# Side-chain swaps in an antibody Fv against a DUF3389 protein

The surface this antibody covers is built from strands near the target's N-terminus, a short loop bearing a glutamate and a phenylalanine, and neighbouring helical and loop residues. The target is a DUF3389 domain-containing protein from Gammaproteobacteria.

Target sequence: MVLDFSQGKLIATEFEVQIRLSVANVVLQASAEDVSLRLDPPMIIANGGSVRWSMKLDNSDQLQSLQALLGIDYL

Starting Fv: VH: QVQLQESGPGLVKPSQTLSLTCSFSGFSATDEDMVVGWIRQPSGKGLEWLAYIYYFDVKYYNPSLKSRLTISKDTSKNQVSLKITSVTAADTAVYFCARLYERRFDYWGQGTLVTVSS VL: DIQMTQSTSSLSASVGDRVTITCRASQRISKFLAWYQQKPGKAVKLLIYYASSLHSGVPSRFSGSGSGTDYTLTISSLQQEDFATYFCQQGLTASTTFGQGTKLEIK

The two are predicted to dock like this:
């Protein structure tokens, strides 16, 4: 999936998530197995790689689309 | 109605490049759901996944073969291609293309036999 | 790599029999397990995905079960058209892997 949101662009497959932030040319990346999802507030949380990070999406519909692709439960 | 069909050279000499084409219908190379992969089966052996390509041009390769594999798409022709360089007898197999959907291959071609022989 | 093992390479059965085919993963795969049917000269067909979900158009005599590392495909009443080779596949990782296959033969 390719998702444009307020902070940049999210690119995901069933196996990984990448976020390209519009500001400072920052790229965040995580394997799907290291990702947790929270619906409210709509958050992606990456833990298990070299860097822990989190990102808020604009709304719950965007997060639900990512959840369906990854096939994981919410927190 | 989703359909996929492989075409290939049939016979390839050792050290040459093997080129395969998957033509498909019932979905488009520009569809957000377009993910096509290649799987091969040597005679009397199991299935081995080779590569995927997503409509947004993200690609995955089998790590054991990655240096020899190139997957690409031609959106105008609804085609996906695979190249395998420096082939040996170990590359003799039936080659399948298939659509990937949510971690599974929901539609397959009938396969095309490729033989690597002197 | 996650190795998928089908311990039985061939089975003989008669029409009407109940058949169970097993598949074991080398690690837990979170039910990202699919079953496929392969017949000579025909396209491979998806039967079961996510361990137990029936793919569209697949007869209800096919069912899947399992979790963790151990998964099964069951055919409740074998039909003539079910004589084929059956493969399992893990879809947890991008480097997807298949079992070696179980050939189901007419007795």

All structures and binding outcomes here are computed predictions, and none has been measured. HC and LC mark the antibody's heavy and light chain residues, numbered sequentially along each chain; residues without a chain label belong to the target. Each step makes one swap in the baseline, the best design so far.

## 1. HC Val58 to lysine

We begin with lysine in place of HC Val58, a CDR-H2 residue that only grazes Thr13. The prediction is a better binder, and the lysine joins the baseline. It forms a salt bridge with Glu16, which probably outweighs the contact that HC Phe56 loses with Thr13.

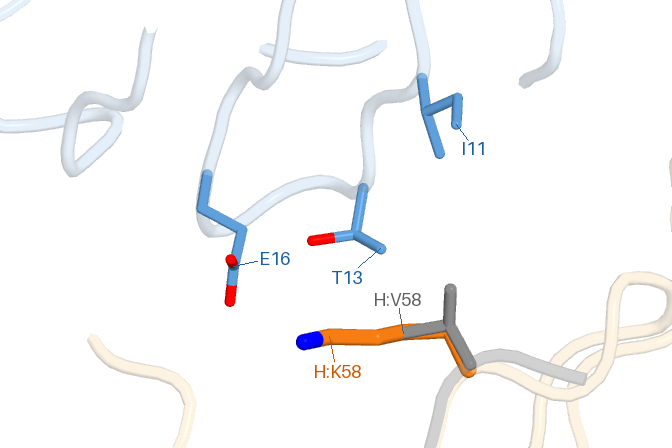
Lysine (orange) in place of HC Val58 (gray), with target residues Ile11, Thr13 and Glu16 in blue. In every panel, a dashed line is a polar contact in that particular model; the description keeps to bonds found in a majority of the models.

## 2. HC Arg103 to lysine

Lysine goes in place of HC Arg103, which reaches from CDR-H3 to lie against Glu14 and hydrogen-bond to the backbones of Glu14 and Leu70. Introducing it lowers predicted affinity, so arginine stays.

Lysine keeps the Glu14 contacts and touches Phe15, but the Leu70 bond disappears, as does the backbone bond from HC Glu102 to Glu14. Arginine's broad guanidinium group seems able to bridge two backbone sites where a single amine cannot.

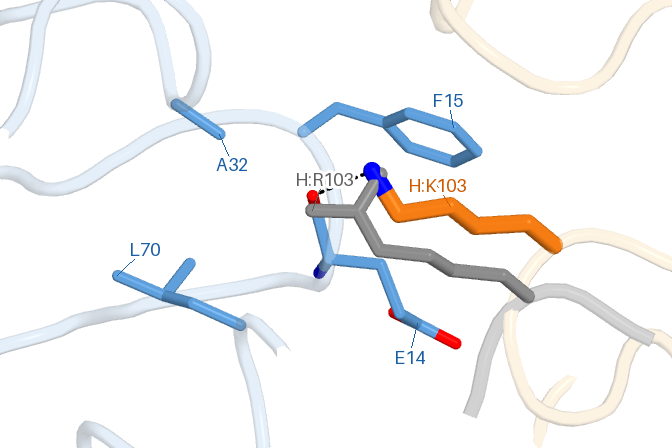
Lysine in place of HC Arg103, with target Glu14, Phe15, Ala32 and Leu70.

## 3. HC Tyr60 to glutamine

Next is glutamine in place of HC Tyr60, which hydrogen-bonds to Thr13 and Glu16 and rests against both, as well as Phe15. Predicted binding is judged far worse than the baseline's, and tyrosine is kept. The variant cannot be placed reliably on the target, so I can only infer that a flexible amide fails to replace the combined ring and hydroxyl.

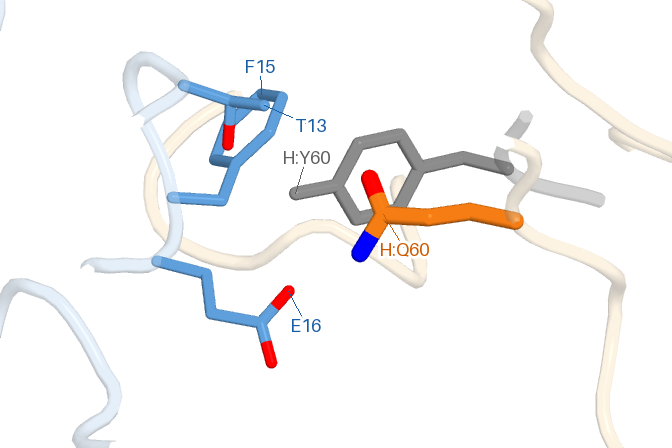
Glutamine in place of HC Tyr60, with target Thr13, Phe15 and Glu16.

## 4. HC Phe56 to tryptophan

This step puts tryptophan in place of HC Phe56, which covers the hydrophobic patch of Met1, Val2 and Ile11. Computed binding is essentially flat, and the baseline stands. The indole retains those contacts and extends to Ala12 and Thr13, suggesting that phenylalanine already covers the useful part of the patch.

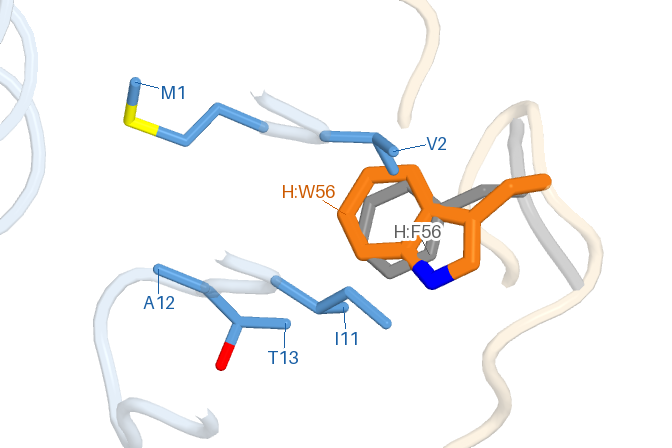
Tryptophan in place of HC Phe56, with target Met1, Val2, Ile11, Ala12 and Thr13.

## 5. LC Thr93 to leucine

In CDR-L3, leucine goes in place of LC Thr93, which just brushes Phe15 and Glu33. The swap is predicted to preserve affinity and is not carried forward. Leucine makes the same marginal contacts, so its added hydrophobic surface presumably finds little to bury against.

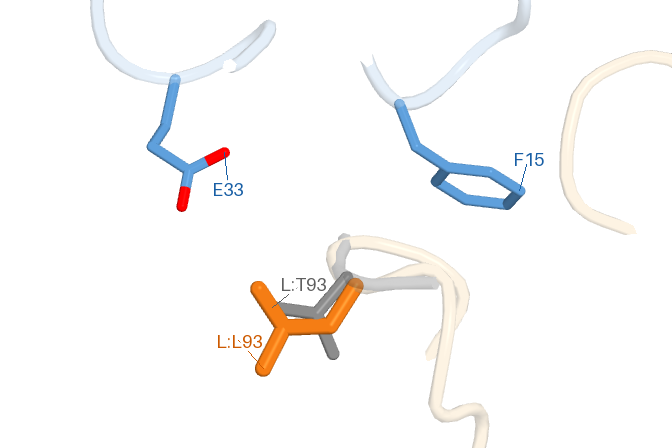
Leucine in place of LC Thr93, with target Phe15 and Glu33.

## 6. LC Gly91 to phenylalanine

Phenylalanine in place of LC Gly91 adds a ring where there is only faint contact with Phe15. This is modelled as a worse binder, and glycine remains.

The ring does meet Phe15, and HC Phe56 regains Thr13. However, HC Leu100 loses Phe15, HC Tyr60 stops packing against Glu16, and HC Glu102 loses its backbone bond to Glu14. The added bulk appears to disturb its neighbours.

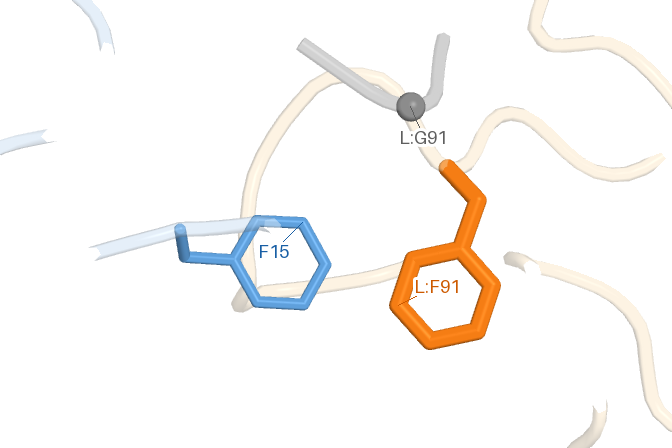
Phenylalanine in place of LC Gly91, with target Phe15.

## 7. LC Thr93 to methionine

Now methionine goes in place of LC Thr93, on the fringe of Phe15 and Glu33. Introducing it leaves predicted affinity about level, so the baseline is unchanged. The flexible chain hardly engages either residue, and HC Tyr60 loses its packing against Glu16 at no evident cost.

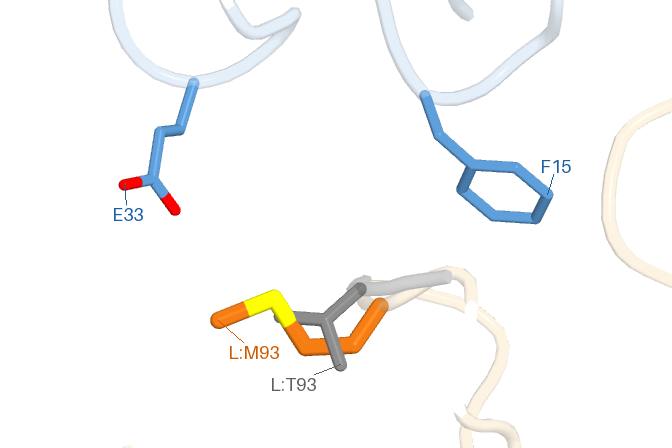
Methionine in place of LC Thr93, with target Phe15 and Glu33.

## 8. HC Leu100 to phenylalanine

Here we have phenylalanine in place of HC Leu100, a CDR-H3 residue that leans on Phe15. The variant's computed binding is better, and it becomes the baseline. The ring lies against both Glu14 and Phe15, although HC Tyr52 no longer packs against Phe15, nor HC Tyr60 against Glu16. A broad, flat face probably fits this loop better than a branched side chain.

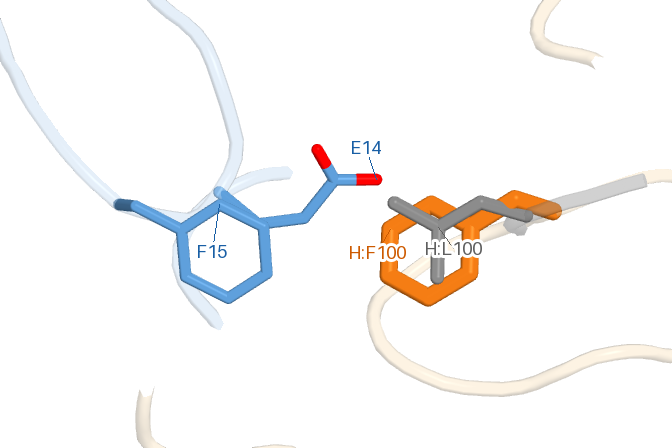
Phenylalanine in place of HC Leu100, with target Glu14 and Phe15.

## 9. LC Phe32 to glutamine

In CDR-L1, glutamine goes in place of LC Phe32, whose ring sits on Gly71. Predicted binding goes down, and phenylalanine stays. Glutamine scarcely reaches Gly71. A glycine leaves its backbone accessible to a flat ring, and losing that packing is the likely cost.

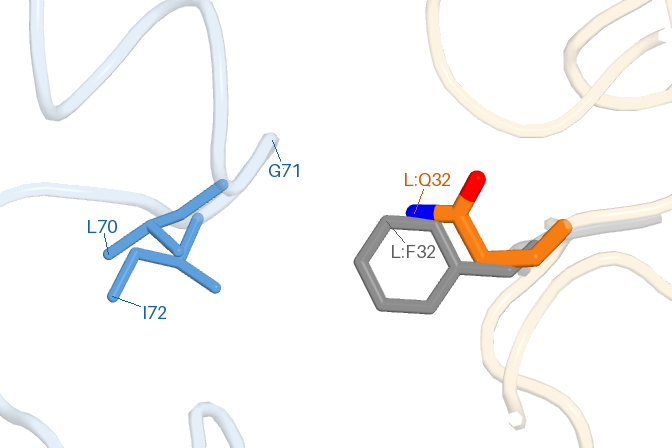
Glutamine in place of LC Phe32, with target Leu70, Gly71 and Ile72.

## 10. HC Tyr54 to aspartate

This swap is aspartate in place of HC Tyr54, which rests on Thr13 and hydrogen-bonds to Glu14. It is predicted to reduce affinity sharply and is dropped.

Aspartate contacts and hydrogen-bonds to Thr13, but the Glu14 bond is gone and the antibody shifts. HC Glu32 now pairs with Lys9 and touches Ile11, and HC Val35 meets Thr13. Meanwhile HC Tyr55 loses its bond to the Val2 backbone, and HC Phe56 leaves Met1 and Val2. Losing tyrosine's reach probably matters, perhaps compounded by repulsion from the target's glutamates.

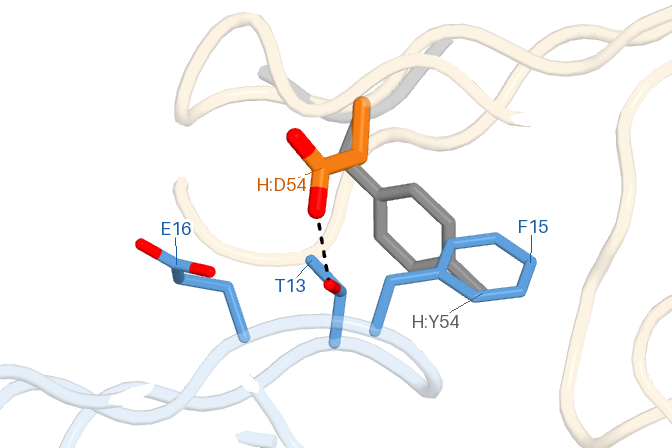
Aspartate in place of HC Tyr54, with target Thr13, Phe15 and Glu16.

## 11. HC Arg103 to tyrosine

Tyrosine goes in place of HC Arg103, the link between the Glu14 and Leu70 backbones. The prediction is a far worse binder, so arginine is retained. There is no trustworthy pose to inspect, but together with the lysine result this suggests a need for arginine's particular geometry of hydrogen-bond donors.

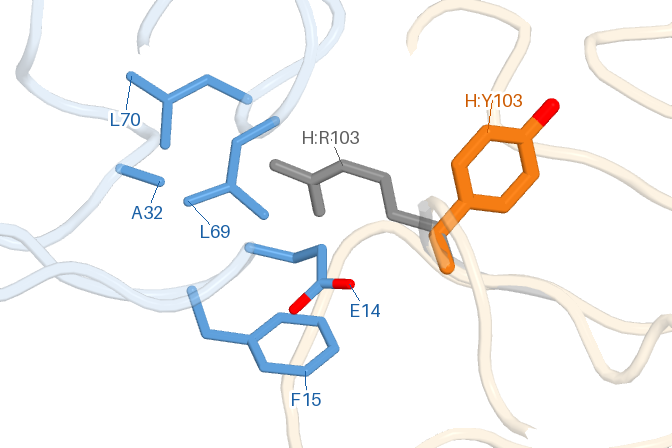
Tyrosine in place of HC Arg103, with target Glu14, Phe15, Ala32, Leu69 and Leu70.

## 12. HC Tyr101 to leucine

Next comes leucine in place of HC Tyr101, which only skims Glu14. Introducing it keeps expected affinity about the same, and the baseline holds. Leucine is just as peripheral, so the ring seems to contribute little to this interface.

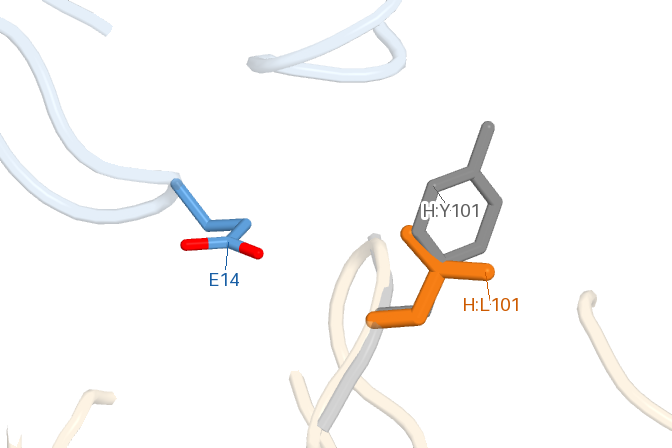
Leucine in place of HC Tyr101, with target Glu14.

## 13. LC Phe32 to leucine

We return to the ring over Gly71, with leucine in place of LC Phe32. Modelled binding is judged worse, and the variant is set aside. Like glutamine, leucine makes only glancing contact with Gly71. Hydrophobicity alone appears insufficient without the ring's shape and reach.

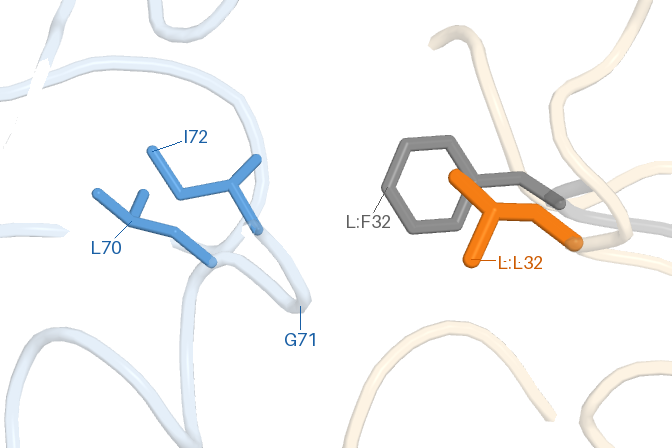
Leucine in place of LC Phe32, with target Leu70, Gly71 and Ile72.

## 14. HC Glu102 to arginine

Arginine in place of HC Glu102 reverses the charge of a residue that bonds to Glu14 through its own backbone. Predicted binding goes up, and this becomes the baseline.

Arginine keeps that bond, adds one to the Ala68 backbone and lies along Ala68 and Leu69. HC Tyr52 also regains Phe15. The new hold on the helix is the likely gain, and removing a negative charge near Glu14 may help.

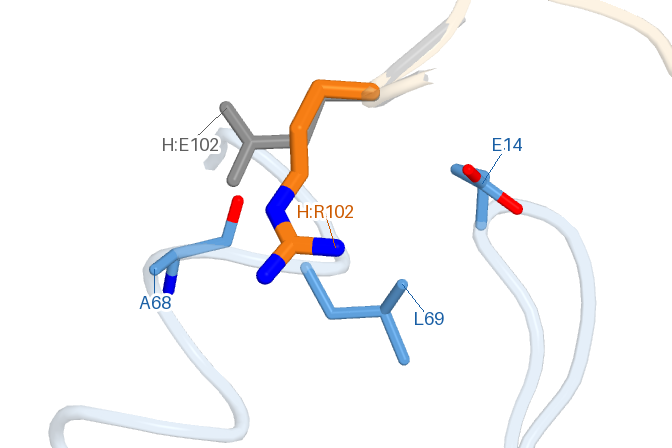
Arginine in place of HC Glu102, with target Glu14, Ala68 and Leu69.

## 15. HC Lys58 to arginine

Here arginine goes in place of HC Lys58, the salt-bridge partner of Glu16. Affinity is predicted to be preserved, so lysine stays. The bridge survives, and both the arginine and HC Phe56 pick up Thr13, while HC Tyr52 loses Phe15. A positive charge within reach of Glu16 seems to be what counts.

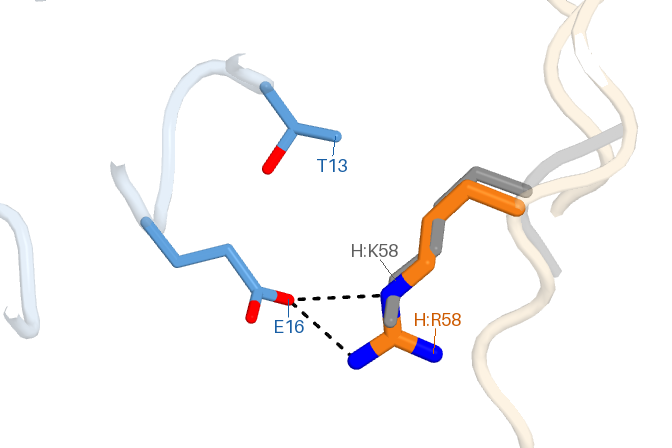
Arginine in place of HC Lys58, with target Thr13 and Glu16.

## 16. HC Tyr54 to isoleucine

This step puts isoleucine in place of HC Tyr54, which now lies against Thr13 and Glu14 and hydrogen-bonds to the latter. The result is computed to be a much worse binder and is not kept. No dependable pose emerges. Since both an acidic and a hydrophobic replacement fare badly, the site probably needs tyrosine's ring and far-reaching hydroxyl.

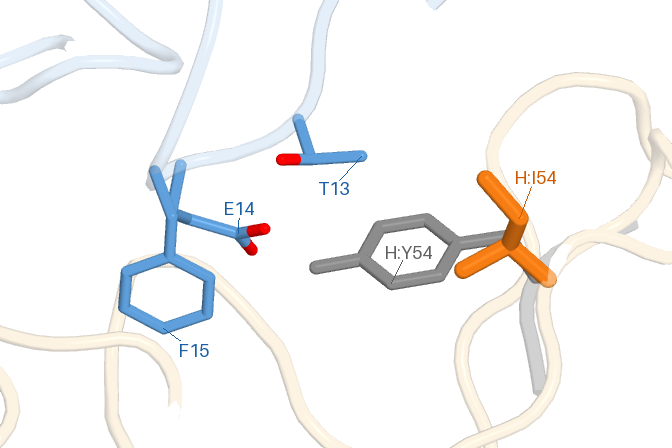
Isoleucine in place of HC Tyr54, with target Thr13, Glu14 and Phe15.

## 17. LC Thr93 to valine

Valine in place of LC Thr93 exchanges a hydroxyl for a methyl at the edge of Phe15 and Glu33. Introducing it leaves modelled affinity much as it is, and threonine remains. The contacts stay slight, as with leucine and methionine, which points to a tolerant position.

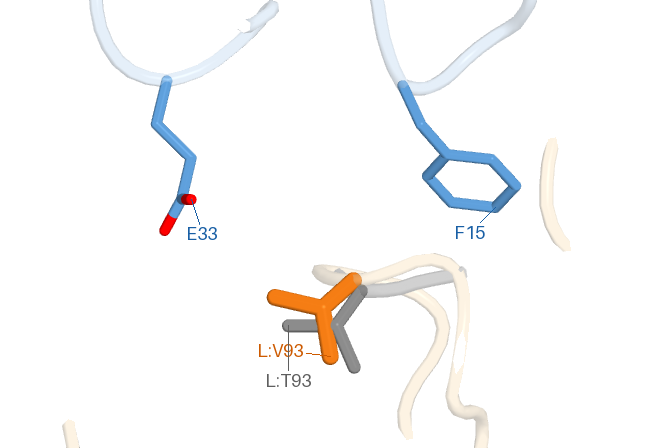
Valine in place of LC Thr93, with target Phe15 and Glu33.

## 18. HC Tyr52 to phenylalanine

Phenylalanine in place of HC Tyr52 removes the hydroxyl from a side chain that abuts Phe15. Predicted binding is judged about equivalent, and the baseline keeps tyrosine. The new ring only brushes Phe15, so this contact is probably a minor one.

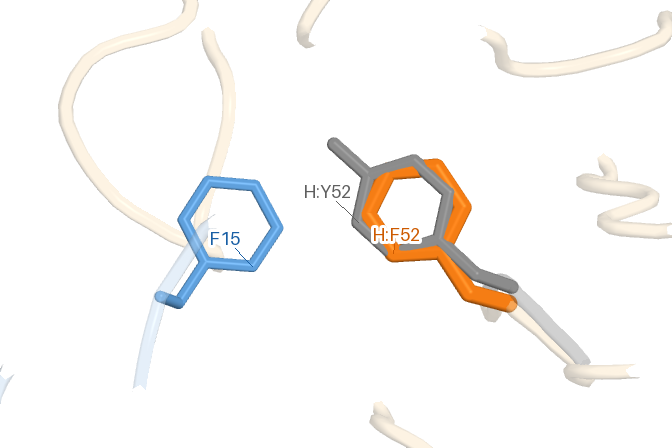
Phenylalanine in place of HC Tyr52, with target Phe15.

## The best design and what the target favors

The best design has lysine in place of HC Val58, phenylalanine in place of HC Leu100 and arginine in place of HC Glu102. It is predicted to bind far better than the start, and its interface is modelled with confidence.

Final Fv: VH: QVQLQESGPGLVKPSQTLSLTCSFSGFSATDEDMVVGWIRQPSGKGLEWLAYIYYFDKKYYNPSLKSRLTISKDTSKNQVSLKITSVTAADTAVYFCARFYRRRFDYWGQGTLVTVSS VL: DIQMTQSTSSLSASVGDRVTITCRASQRISKFLAWYQQKPGKAVKLLIYYASSLHSGVPSRFSGSGSGTDYTLTISSLQQEDFATYFCQQGLTASTTFGQGTKLEIK

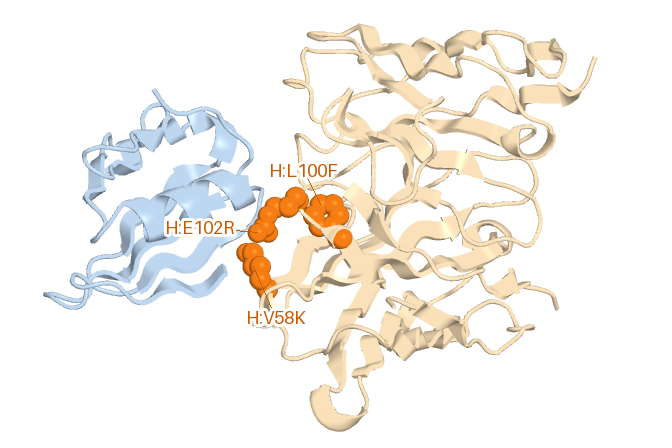
The final complex, with the target pale blue, the antibody pale orange and side chains that differ from the start as orange spheres.

The predictions favor a binder that surrounds Thr13 through Glu16. HC Tyr54 and HC Tyr60 supply both ring packing and hydrogen bonds there, while HC Arg103 ties the Glu14 backbone to that of Leu70. Every replacement tried at these positions weakens predicted binding.

Around that core, the predictions favor lysine or arginine at HC 58 for Glu16, phenylalanine at HC 100 over Glu14 and Phe15, and arginine at HC 102 reaching Ala68 and Leu69. Aromatic rings suit the flanks, with LC Phe32 on Gly71 and either phenylalanine or tryptophan at HC 56 over Met1, Val2 and Ile11.

The swaps tried at LC 93, HC 101 and HC 52 make little difference. The changes to avoid, on these predictions, are shortening the core tyrosines, replacing HC Arg103 even with lysine, removing the ring at LC 32, and putting a bulky ring in place of LC Gly91.